# Fitting an antibody Fv to a charged helical face of a DUF305 protein

This site on a DUF305 domain-containing protein from Alphaproteobacteria poses an awkward chemical problem. Its helices are crowded with arginine, lysine, glutamate and aspartate, with little nonpolar surface between them. A binder has to compensate those charges for the water it displaces.

Target sequence: MKAIAILAASAAMFAAPALAQQSGAQQQGPASMQHGQMAKQDYMKGMQDMHQKMMSANDADPDRAWALKMIEHHRGGIAMSDAVLKHGDDVEAKQMAQKSAEMQRKEIAELQAWLDKHGGRTPKP

Starting Fv: VH: DVQLQESGPGLVKPSQSLSLTCSVTGYSDDNVELWNWIRQFPGNKLEWMGYIFLSGFKRYNPSLKNRVSITRDTSKNQFFLKLNSVTAEDTARYYCTREDIYIFYWGQGTLVTVSA VL: DIVMTQSQKFMSTSVGDRVSITCKASQNIGHFLAWYQQKPGQSPKLLIYSASNRATGVPDRFTGSGSGTDFTLTINNMKSEDLADYFCQQYFDFPYTFGAGTKLELK

All structures and binding changes here are computed, and none has been checked by experiment. Numbering runs sequentially along each chain. Binder residues are marked heavy or light, and the rest belong to the target. Each design is built on, and compared with, the best so far, called the incumbent.

## Heavy CDR3, heavy CDR1 and nearby light loops

Design 1 changes heavy isoleucine 101 to phenylalanine and light glycine 30 to arginine. Once both are made, the predicted interaction is strengthened. Heavy Ile101 lies against Arg105, Ile108 and Ala109, while the larger ring trades Ala109 for Arg75. Light Arg30 forms a salt bridge with Glu110, where glycine has no lasting contact. Elsewhere, light Tyr49 settles against Ala113, and heavy Asn31 loses its hydrogen bond to the Arg75 backbone. Either the ring's reach or the new charge pair could explain the gain, and both carry forward.

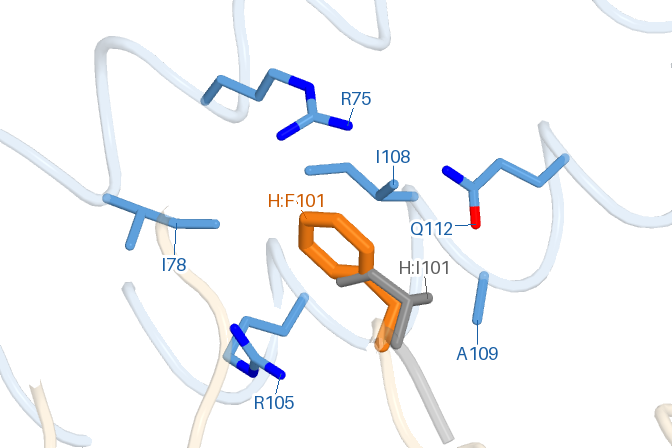
Heavy isoleucine 101 (gray) to phenylalanine (orange), with target residues including Arg75, Arg105, Ile108 and Ala109 in blue. The close-ups each come from a single predicted structure, whose polar contacts are dashed; the description keeps to bonds found in a majority of the models.

Design 2 changes heavy valine 32 to glutamine, and the computed outcome against the incumbent is a large gain. Valine touches Ile78 and hydrogen bonds to Arg105 through its backbone. Glutamine keeps both contacts, lies along Arg75 and hydrogen bonds to that residue's backbone. A longer side chain with a polar tip seems to suit this spot. Heavy Tyr51 also gains a hydrogen bond to Gln98 and packing against Glu102, although heavy Glu99 loses its salt bridge with Arg105. This becomes the incumbent.

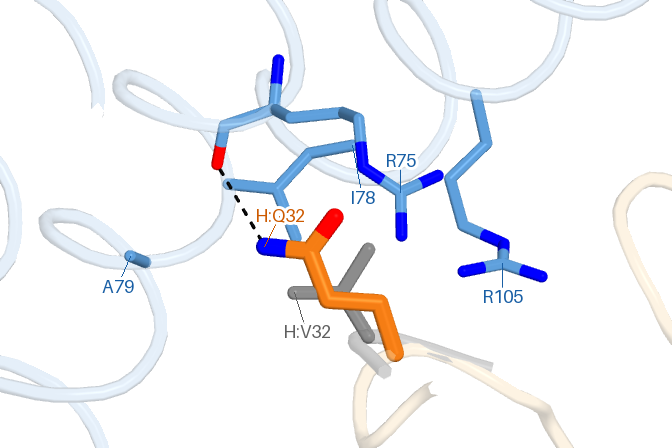
Heavy valine 32 to glutamine, beside target Arg75, Ile78, Ala79 and Arg105.

Design 3 changes heavy tyrosine 102 to serine and light alanine 55 to phenylalanine. Applied to the incumbent, the pair is predicted to favor binding. The tyrosine covers Arg105, Lys106 and Ala109, whereas serine only grazes Ala109. Light position 55 has no steady contact with either side chain. Heavy Phe101 now reaches Ala109, perhaps because its neighbor is smaller, but light Phe92 loses packing against Lys106. The contacts don't really explain the gain. Both changes are kept.

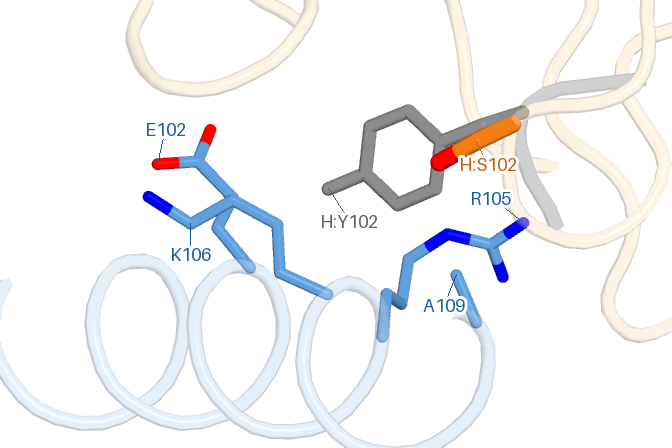
Heavy tyrosine 102 to serine, near target Arg105, Lys106 and Ala109.

## The light chain at Asp116 and Lys117

Design 4 changes light tyrosine 49 to phenylalanine and light serine 52 to tyrosine. My read of the prediction: probably a loss in affinity. Light Tyr49 rests on Ala113 and hydrogen bonds to Asp116, while phenylalanine merely brushes Asp116 and Arg121. At light position 52, a hydrogen bond to Lys117 gives way to packing, and light Asn53 stops leaning on that lysine. These charged groups may prefer well-placed hydroxyls to ring surface. The incumbent stays.

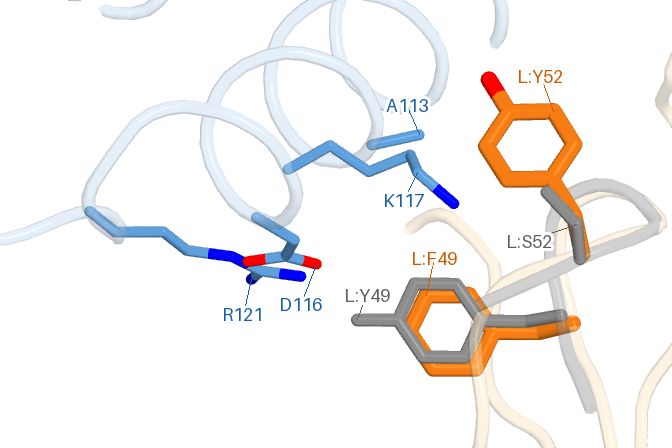
Light tyrosine 49 to phenylalanine and light serine 52 to tyrosine, with target Ala113, Asp116, Lys117 and Arg121.

## Heavy CDR1 at Arg75

Design 5 changes heavy aspartate 30 to glutamate, and with that made, the modelled interaction is essentially preserved. Aspartate forms a salt bridge with Arg75, which the longer glutamate hardly touches. Meanwhile, heavy Ser55 adds a backbone hydrogen bond to Asp82, and heavy Phe57 meets Ser81 and Ala97. Either these compensate or the bridge is worth little. The change is not kept.

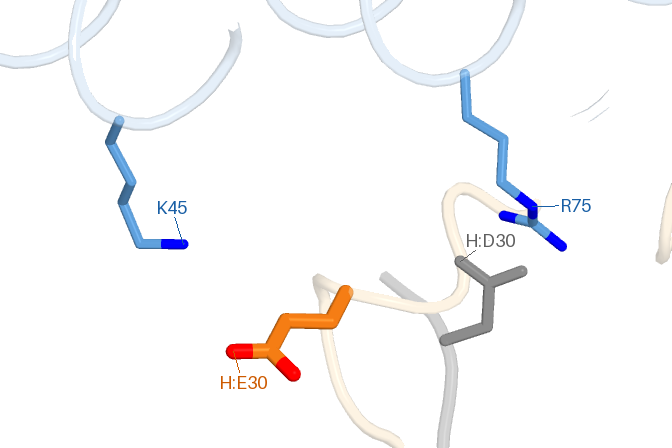
Heavy aspartate 30 to glutamate, with target Lys45 and Arg75.

Design 6 changes heavy glutamine 32 to valine, and relative to the incumbent the predicted outcome is a loss. Valine retains Ile78 and the backbone bond to Arg105 but lets go of Arg75. Packing on Glu102 by heavy Tyr51 and heavy Arg59 also disappears, and new light-chain hydrogen bonds to Lys106 apparently cannot make up the difference. This reversal supports the reading of design 2, and glutamine stays.

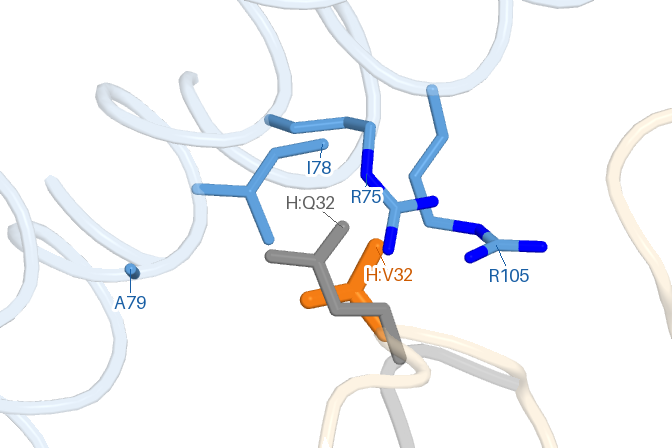
Heavy glutamine 32 to valine, beside target Arg75, Ile78, Ala79 and Arg105.

Design 7 changes heavy aspartate 30 to alanine and light phenylalanine 92 to tyrosine. On the incumbent, the pair is computed to be binding-neutral. Alanine gives up the Arg75 salt bridge, again at no evident cost and again with a new backbone bond from heavy Ser55 to Asp82. Light position 92 bonds to Lys106 through its backbone with either ring, so the added hydroxyl may have little to do. Neither change is kept.

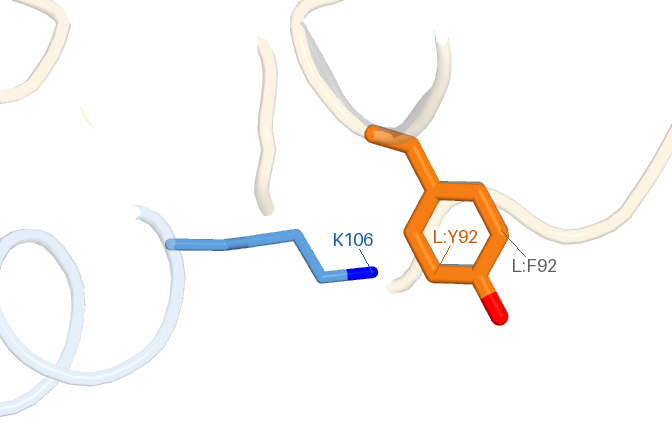
Light phenylalanine 92 to tyrosine, next to target Lys106.

## Heavy CDR2 and the surroundings of Glu102 and Arg105

Design 8 changes heavy tyrosine 51 to lysine and heavy arginine 59 to histidine. Here I'd expect a large loss in affinity. The tyrosine hydrogen bonds to Gln98 and Glu102, and the arginine forms a salt bridge with Glu102. Lysine takes over that bridge, while histidine only skims Gln98. Further along the loop, heavy Phe53 lifts off Ile78 and Asp82, and heavy Ser55 loses its hydrogen bond to Asp82. Matching the charge alone seems insufficient to seat this loop. The incumbent stands.

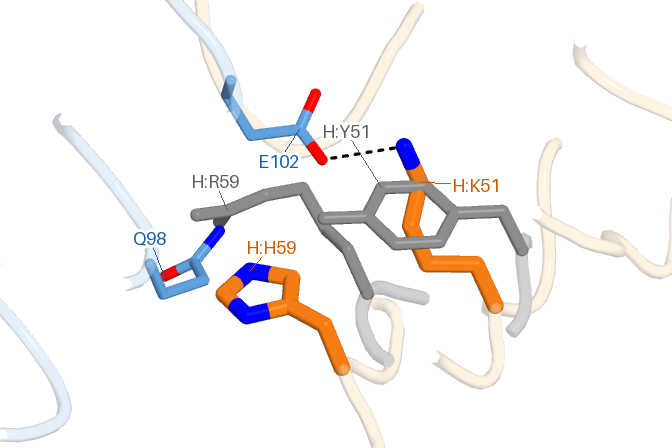
Heavy tyrosine 51 to lysine and heavy arginine 59 to histidine, with target Gln98 and Glu102.

Design 9 changes heavy leucine 34 to proline and heavy serine 55 to asparagine. Once they are in, the predicted interaction is badly undermined. Proline still touches Arg105, and asparagine still hydrogen bonds to Asp82, though its packing shifts there from Lys86. However, heavy Tyr51 loses its Gln98 bond and Glu102 packing, and heavy Phe53 leaves Ile78 while gaining Arg105. Proline's constrained backbone or asparagine's extra bulk could be displacing these neighbors. Both are dropped.

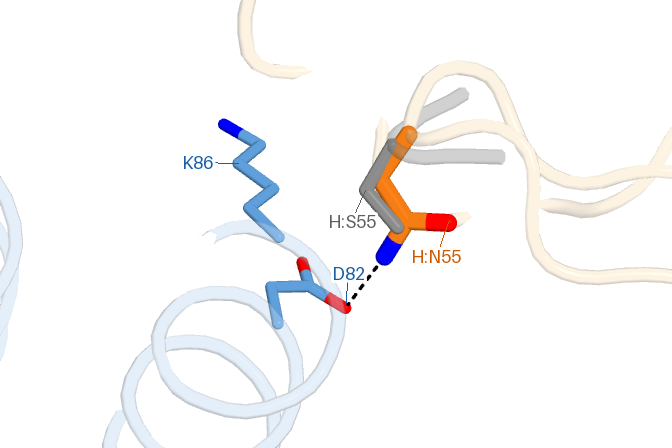
Heavy serine 55 to asparagine, with target Asp82 and Lys86.

Design 10 changes heavy glutamate 33 to tyrosine, and the computed comparison with the incumbent is a wash. Both side chains make only glancing contact with Arg105, which may be why swapping a charge for a ring matters so little. The incumbent keeps its glutamate.

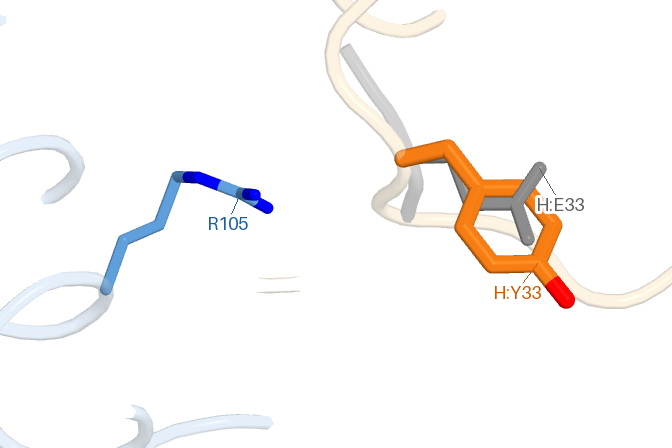
Heavy glutamate 33 to tyrosine, near target Arg105.

Design 11 changes heavy arginine 59 to leucine and light asparagine 53 to leucine. Together they strongly disfavor predicted binding. Heavy Leu59 cannot form the Glu102 salt bridge and scarcely reaches the target, while heavy Tyr51 loses its bond to Gln98. Light Leu53 sits against Ala113 and Lys117 but lacks asparagine's hydrogen bond to the Ala113 backbone. Nonpolar surface looks like a poor substitute for these polar contacts, though the blame can't be divided. Neither change carries forward.

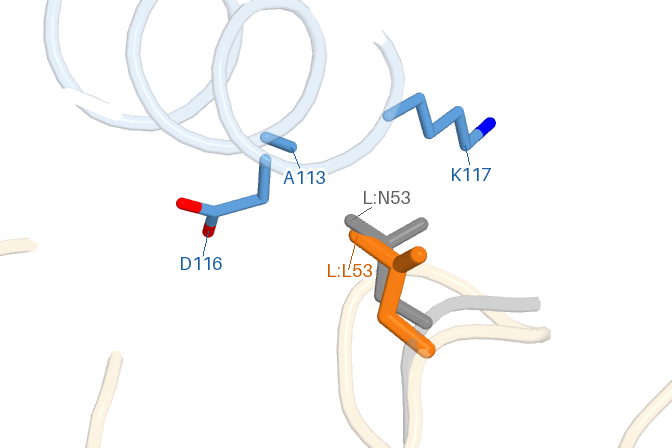
Light asparagine 53 to leucine, with target Ala113, Asp116 and Lys117.

Design 12 changes heavy leucine 34 to tryptophan and light aspartate 93 to glutamate. Going by the model, affinity probably falls. Leucine contacts Arg105, and tryptophan spreads onto Ala101 and Glu102 as well. But heavy Gln32 loses its backbone bond to Arg105, heavy Phe53 comes off Asp82, and heavy Arg59 no longer packs against Glu102, which suggests crowding. Light position 93 goes from a faint touch on Lys106 to no stable contact. The incumbent is unchanged.

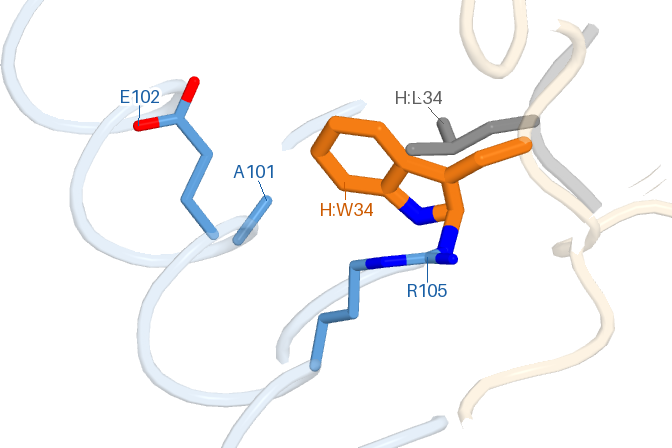
Heavy leucine 34 to tryptophan, with target Ala101, Glu102 and Arg105.

Design 13 changes heavy glutamine 32 to methionine and heavy tyrosine 51 to glutamine. With both made, the modelled interaction is greatly weakened. Methionine covers Arg75, Ile78 and Ala79 but has no amide to bond with the Arg75 backbone. Heavy Gln51 holds neither Gln98 nor Glu102, and heavy Phe53 and heavy Ser55 lose the same contacts as in design 8. Either change could contribute, and both are discarded.

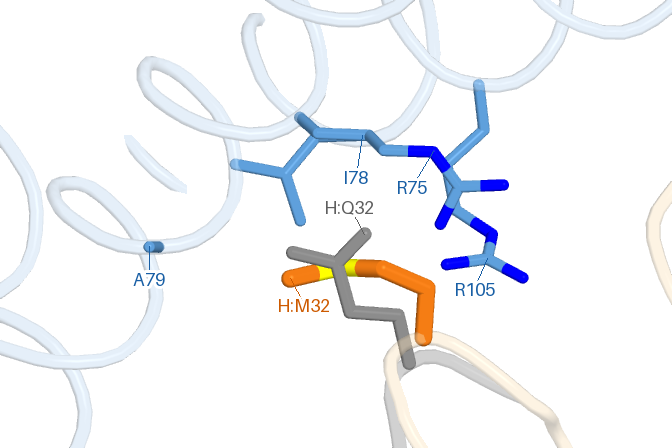
Heavy glutamine 32 to methionine, beside target Arg75, Ile78, Ala79 and Arg105.

Design 14 changes heavy tyrosine 51 to histidine and light arginine 30 to tyrosine. Against the incumbent, the predicted outcome is a large loss. The shorter histidine makes no lasting contact with Gln98 or Glu102, and heavy Phe53 and heavy Ser55 again lose contacts around Asp82. Light Tyr30 gives up the Glu110 salt bridge and only grazes Ala5. Lost reach and lost charge are both plausible causes. The incumbent holds.

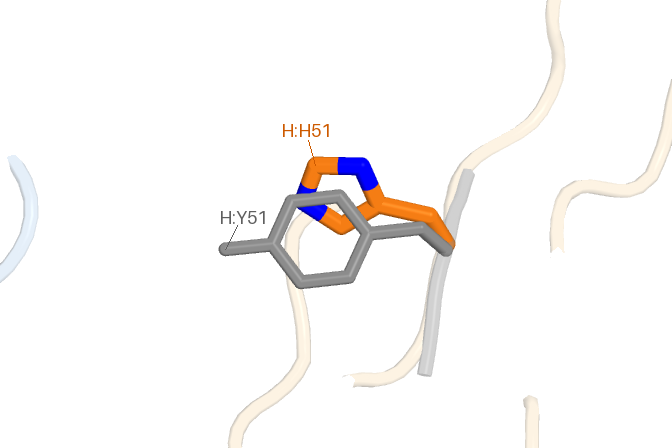
Heavy tyrosine 51 to histidine, with the old binder laid onto the new pose and no target residue close enough to draw.

## What this surface wants

The best overall is design 3, predicted to bind far better than the start, with a confidently modelled interface. It carries heavy Gln32, heavy Phe101, heavy Ser102, light Arg30 and light Phe55.

Final Fv: VH: DVQLQESGPGLVKPSQSLSLTCSVTGYSDDNQELWNWIRQFPGNKLEWMGYIFLSGFKRYNPSLKNRVSITRDTSKNQFFLKLNSVTAEDTARYYCTREDFSIFYWGQGTLVTVSA VL: DIVMTQSQKFMSTSVGDRVSITCKASQNIRHFLAWYQQKPGQSPKLLIYSASNRFTGVPDRFTGSGSGTDFTLTINNMKSEDLADYFCQQYFDFPYTFGAGTKLELK

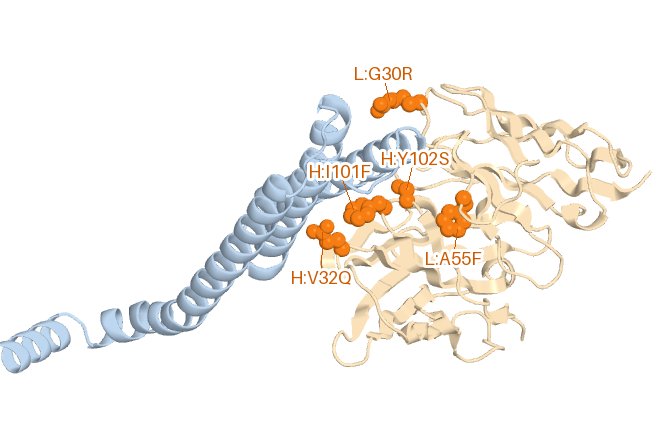
The whole final complex, with the target pale blue, the binder pale orange and side chains that differ from the start as orange spheres.

The predictions favor side chains that lie along the target's long charged residues and also supply a polar partner. Heavy Gln32 at Arg75 is the clearest case, since it is tested alone in both directions. Paired changes give less direct support for heavy Tyr51 and heavy Arg59 at Gln98 and Glu102, a ring at heavy 101, a small residue at heavy 102, and a positive charge at light 30 facing Glu110. They also favor hydrogen-bonding side chains at light 49, 52 and 53, and keeping leucine at heavy 34 and serine at heavy 55.

Heavy positions 30 and 33 appear tolerant. The predictions argue against trading the other polar contacts for nonpolar bulk, and especially against replacing heavy Tyr51: every design that does so, always alongside another change, also unseats heavy Phe53 from Ile78 and Asp82.